# Shaping a nanobody against a NIPSNAP family protein

The starting design is a nanobody that sits across helices and strands of its target, a NIPSNAP family protein from Bryobacterales. Every structure and binding outcome described here is a computed prediction, not a measurement.

Target sequence: MLKKLLLASLLMTTMTFAADTRIYELRTYRTLDGRLDALMTRFRDHTLRLFEKHGMENLGYWVPEDQPNTLIYLLGHKSKEAGMKSWADFQKDTDWVKARTASEVSGKIVEKVDRVWLSPTDFSKMK

Starting nanobody: QVQLVETGGGLVQPGGSLRLSCAASGFISDEDILGWARQVPGKGLEWVSYIFPDGVTVYQDSVKGRFTISRDNAKSTVYLQMNSLKPEDTAVYYCATYKDLYGAELEPLSWGQGTQVTVSS

Residues are numbered sequentially along each chain. The binder's CDR2 gathers around target Gln91, Lys92 and Val97. From its framework, Trp47 rests on target Val97 and Thr101, and Asp61 pairs with target Lys98. CDR3 reaches across to target Arg27, Val113 and Arg115 on the strands.

## CDR3 and CDR2 along the helices and strands

What happens when binder alanine 104, which rests against target Tyr29, goes to glycine? The calculation rates the variant about the same, so the starting design stays as the template, the best design so far. Gly104 trades the Tyr29 contact for backbone hydrogen bonds to target Trp96 and Arg100, which may balance the loss.

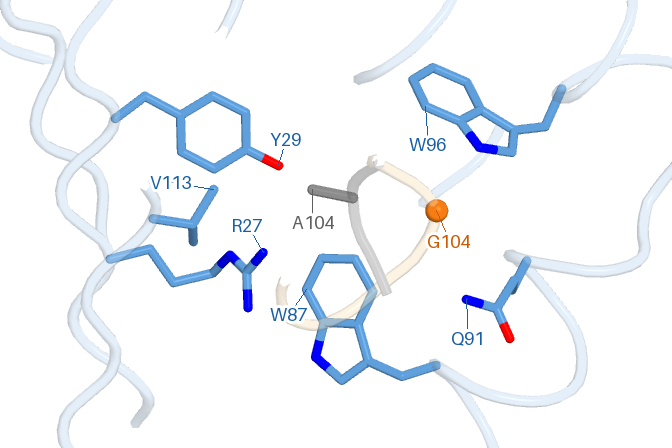
Alanine 104 (gray) to glycine (orange), with target residues including Tyr29 and Trp96 in blue. Only one of the repeated predictions is pictured each time, with dashes for its possible hydrogen bonds; only those that persist from model to model count as bonds in the text.

Binder Val56 lies against target Lys92, so how does valine 56 to phenylalanine fare? It gives a far poorer predicted binder. Phe56 still meets Lys92, while binder Ala104 moves from target Tyr29 to Trp87 and Trp96. The ring may be too bulky, but the contacts show no clear cause.

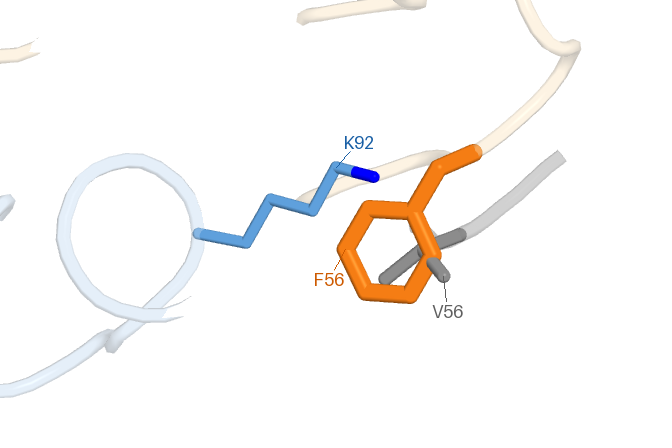
Valine 56 to phenylalanine, beside target Lys92.

What about aspartate 100 to serine, where the binder hydrogen-bonds to target Gln91? The calculation favors this swap, and it enters the template. Ser100 keeps the bond, suggesting that a small neutral group suffices. Binder Ala104 again moves to target Trp87 and Trp96, but it also does so with Phe56, so that move alone cannot explain the gain.

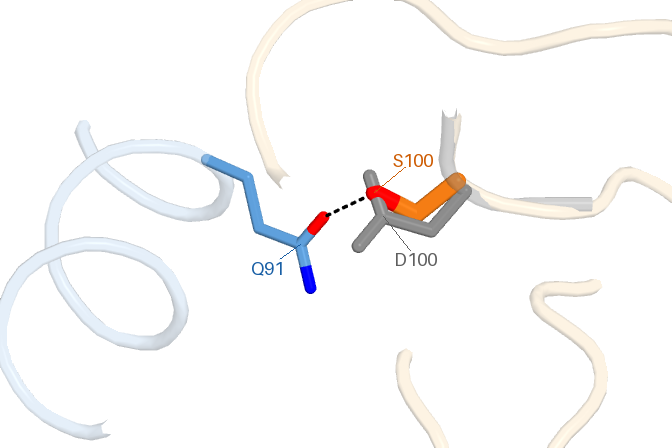
Aspartate 100 to serine, beside target Gln91.

Binder Glu105 forms a salt bridge with target Arg42, touches Val110 and lies near the like-charged Glu104. What does glutamate 105 to aspartate do? By the model, the variant is more likely to bind, and it becomes the template. Asp105 keeps all three neighbors and also leans on target Arg100, so the shorter acid may fit more snugly.

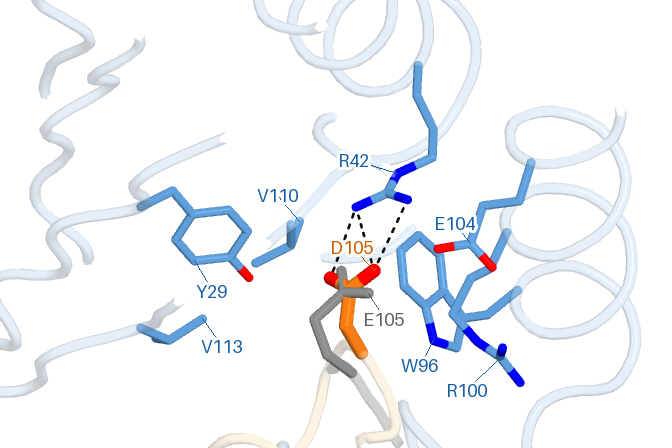
Glutamate 105 to aspartate, among target Arg42, Arg100, Glu104 and Val110.

With binder Ala104 now touching target Trp87 and bonded through its backbone to Trp96, what follows from alanine 104 to proline? This swap is strongly disfavored by the calculation. The binder shifts, Pro104 only grazes target Arg115, and binder Tyr102 leaves target Val113 and Arg115. Proline's ring probably restricts the backbone in a way this loop cannot accommodate.

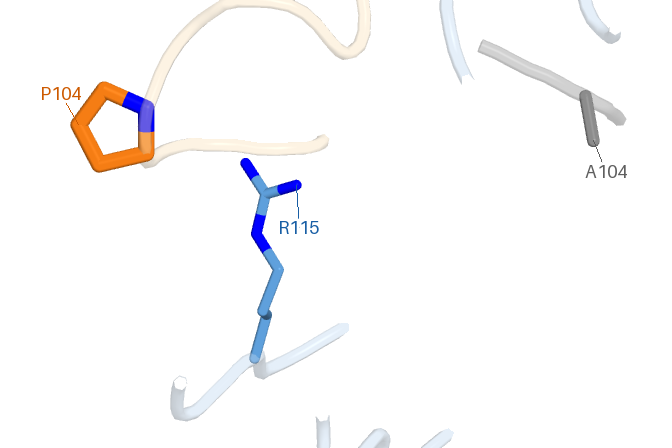
Alanine 104 to proline near target Arg115, with the old binder laid onto the new pose.

Binder Asp54 pairs with target Lys92, while binder Tyr102 lies on target Val113 and Arg115 and makes a backbone hydrogen bond to Arg27. How do aspartate 54 to glutamate and tyrosine 102 to valine fare together? The model finds binding far less likely and cannot place the variant reliably. Lost aromatic packing or a mismatched salt bridge could be responsible, since neither swap is tested alone.

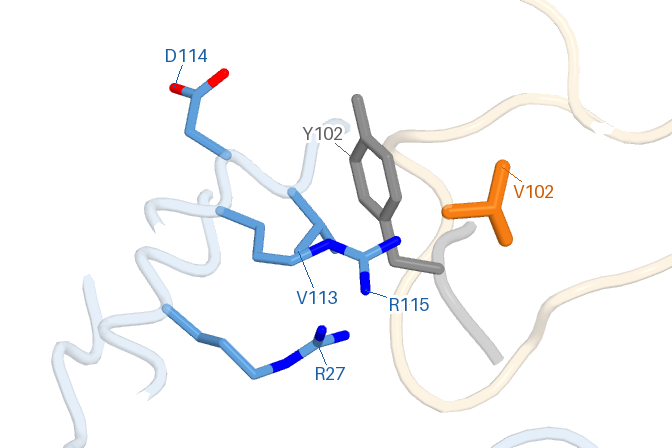
Tyrosine 102 to valine, with target Arg27, Val113 and Arg115.

What if binder glycine 103, which just brushes target Trp87, Phe90 and Gln91, goes to methionine? The result is a much poorer predicted binder, even though Met103 settles against target Trp87 and Ala88. The loop may need glycine's small size or backbone freedom more than extra hydrophobic contact.

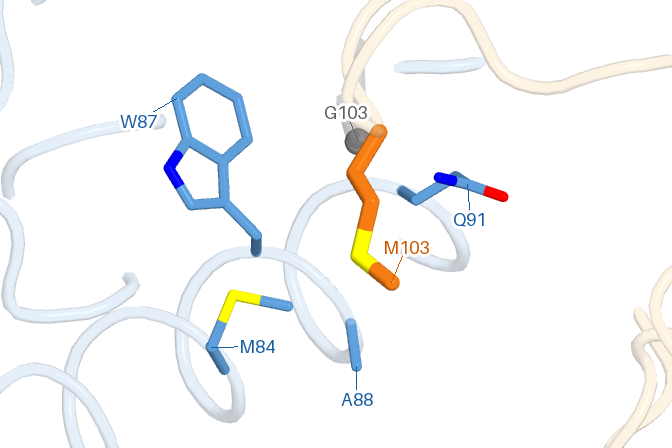
Glycine 103 to methionine, near target Trp87, Ala88 and Gln91.

## Around target Gln91 and Lys92

Binder Phe52 rests on target Gln91 and Lys92, and binder Ala104 meets target Trp87 and Trp96. What comes of combining phenylalanine 52 to tyrosine with alanine 104 to glycine? The pair makes a better predicted binder, and both swaps join the template. Tyr52 keeps its packing and adds a hydrogen bond to the backbone of Gln91. Gly104 retains the Trp96 bond but gives up packing against Trp87. Glycine made little difference earlier, which points to the new hydroxyl, though that comparison used a different template.

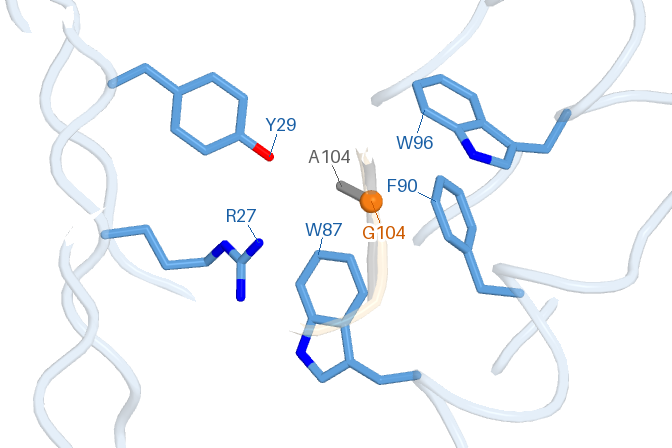
Alanine 104 to glycine, with target Trp87, Phe90 and Trp96.

Does valine 58 to isoleucine matter, where the binder touches target Lys92 and Thr94? The prediction hardly changes, and the template keeps valine. Ile58 meets the same partners, so its extra carbon seems to add little. Binder Asp61 loses its salt bridge to target Lys98 without evident net cost.

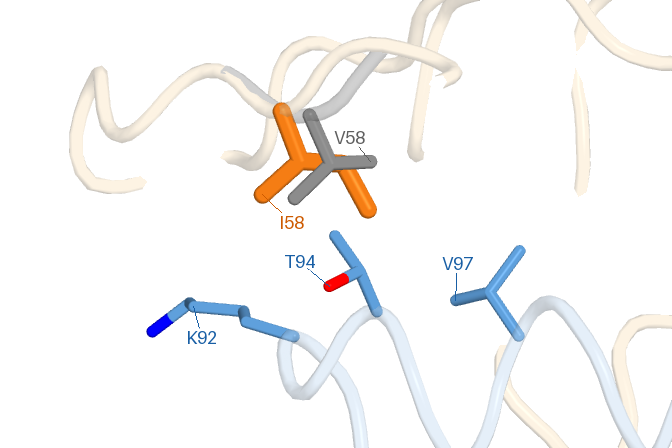
Valine 58 to isoleucine, beside target Lys92, Thr94 and Val97.

## Target Arg42 and the stretch from Gln91 to Arg100

Binder Leu106 lies against target Arg100, so what is the effect of leucine 106 to lysine? Binding becomes far less likely by the model, which finds no dependable placement. A positive charge beside arginine is probably repelled, whereas leucine can rest along its hydrocarbon stem.

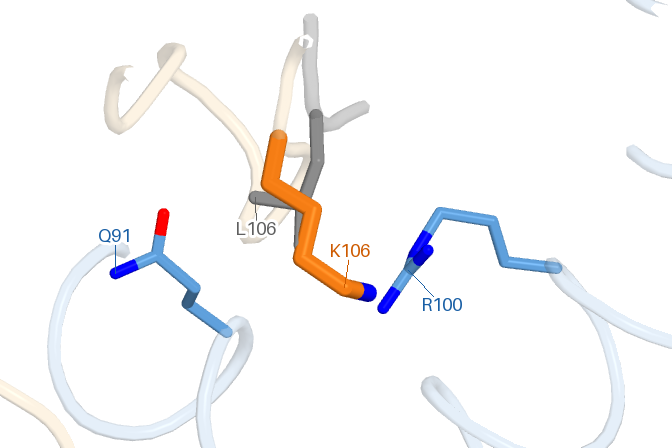
Leucine 106 to lysine near target Gln91 and Arg100, with the variant laid onto the template's pose.

And aspartate 105 to histidine, at the binder position that pairs with target Arg42 beside Val110 and Glu104? The calculation heavily disfavors it, and no trustworthy complex emerges. Histidine is bulkier and mostly neutral, so it probably forfeits the salt bridge that both acids make.

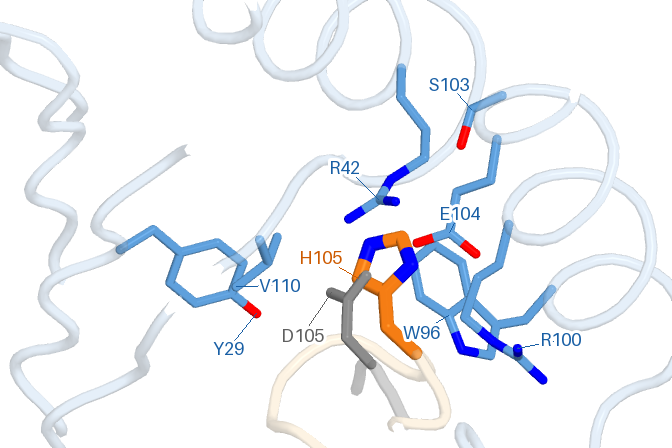
Aspartate 105 to histidine near target Arg42, Glu104 and Val110, with the variant laid onto the template's pose.

How does the binder's contact with target Lys92 and Thr94 respond to valine 58 to glutamine? This variant is a poorer predicted binder. Gln58 replaces the packing with a hydrogen bond to the Lys92 backbone. Binder Tyr52 loses its bond to target Gln91, and binder Tyr50 leaves target Val97 to bond with Arg100. Nonpolar valine and isoleucine seem to support this patch better.

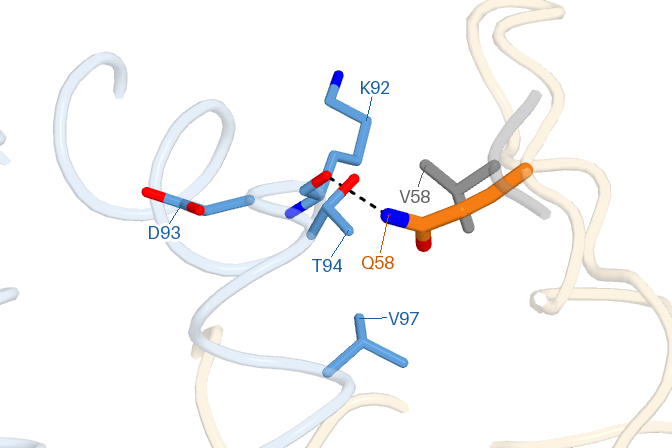
Valine 58 to glutamine, beside target Lys92, Thr94 and Val97.

Binder Gly104 bonds through its backbone to target Trp96. What does glycine 104 to proline bring? The variant is far less likely to bind, by the model, and its position on the target is uncertain. As before, the rigid ring probably prevents a loop shape open to alanine and glycine.

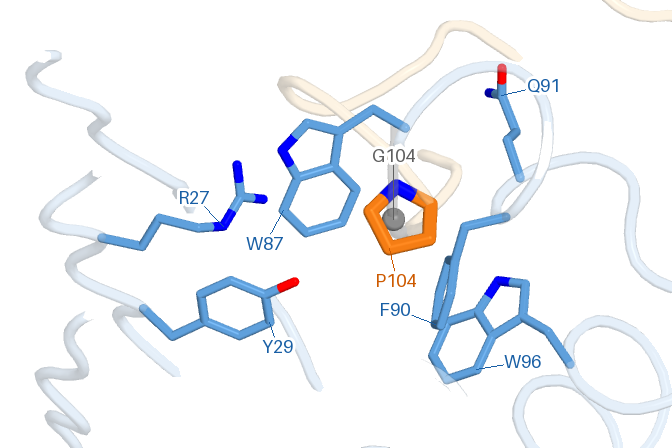
Glycine 104 to proline, among target Tyr29, Trp87 and Trp96.

What about leucine 106 to glycine, at the binder's contact with target Arg100? A much poorer predicted binder results. The nanobody shifts, Gly106 only skims target Val110, and binder Val58, Asp61 and Ser100 lose their respective contacts with target Lys92, Lys98 and Gln91. Together with the lysine variant, this suggests that leucine's nonpolar bulk helps seat the whole binder.

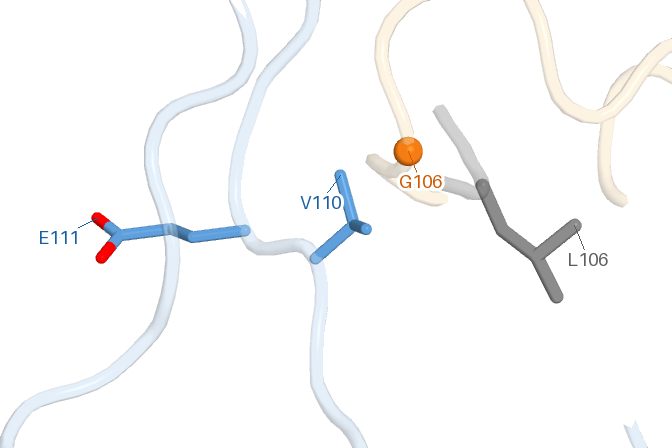
Leucine 106 to glycine near target Val110 and Glu111, with the old binder laid onto the new pose.

Binder Tyr50 rests on target Val97, and binder Ser100 bonds to target Gln91. Where do tyrosine 50 to histidine and serine 100 to tyrosine lead? The combination is strongly disfavored by the calculation. His50 keeps Val97 and bonds to target Arg100, while Tyr100 touches Gln91 without the hydrogen bond. Binder Trp47 gains contact with target Thr94 and Lys98, but binder Val58 and Asp61 lose their lysine partners. A large ring may suit position 100 badly, though the two swaps cannot be separated.

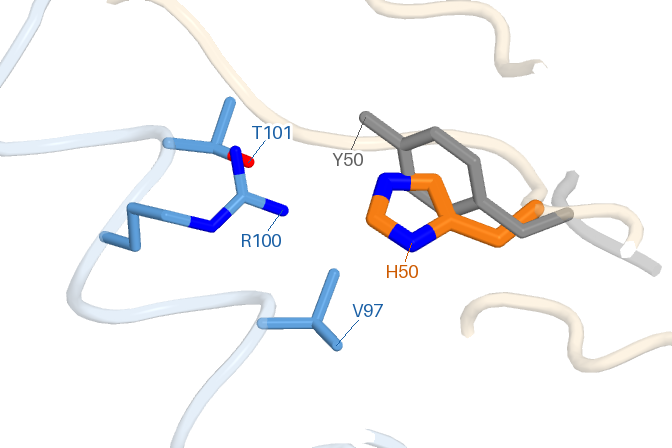
Tyrosine 50 to histidine, with target Val97, Arg100 and Thr101.

## What the target wants from a binder

The best design carries phenylalanine 52 to tyrosine, aspartate 100 to serine, alanine 104 to glycine and glutamate 105 to aspartate. It is a far better predicted binder than the start, and its interface is modelled with confidence.

Final nanobody: QVQLVETGGGLVQPGGSLRLSCAASGFISDEDILGWARQVPGKGLEWVSYIYPDGVTVYQDSVKGRFTISRDNAKSTVYLQMNSLKPEDTAVYYCATYKSLYGGDLEPLSWGQGTQVTVSS

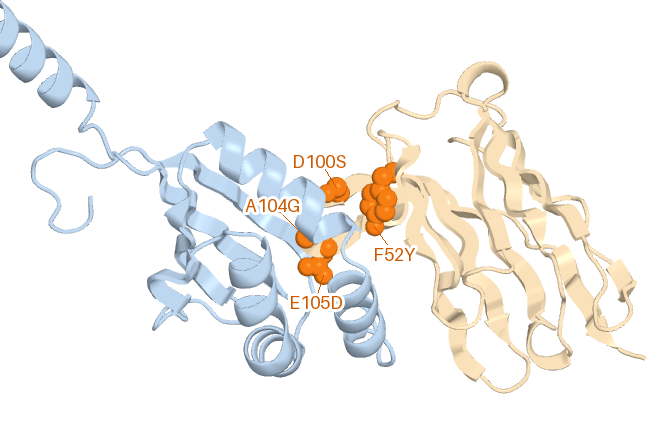
The final complex, with the target pale blue, the binder pale orange and the changed side chains as orange spheres.

In the binder's CDR3, the predictions favor a small neutral hydrogen-bonding group at 100 for target Gln91, glycine at 103, and glycine or alanine at 104 beside target Trp96. They also favor a short acid at 105 for target Arg42 and leucine at 106 against target Arg100. Binder Tyr102 covers the strands and seems worth keeping, though it is never changed alone.

In CDR2, the favored arrangement surrounds target Lys92 with tyrosine at 52, aspartate at 54, valine at 56 and valine or isoleucine at 58. Binder Trp47 and Tyr50 cover target Val97.

The calculations argue against phenylalanine at binder position 56, glutamine at 58, methionine at 103, proline at 104, histidine at 105, and lysine or glycine at 106. Overall, they favor modest changes that preserve the existing packing and charge pairs.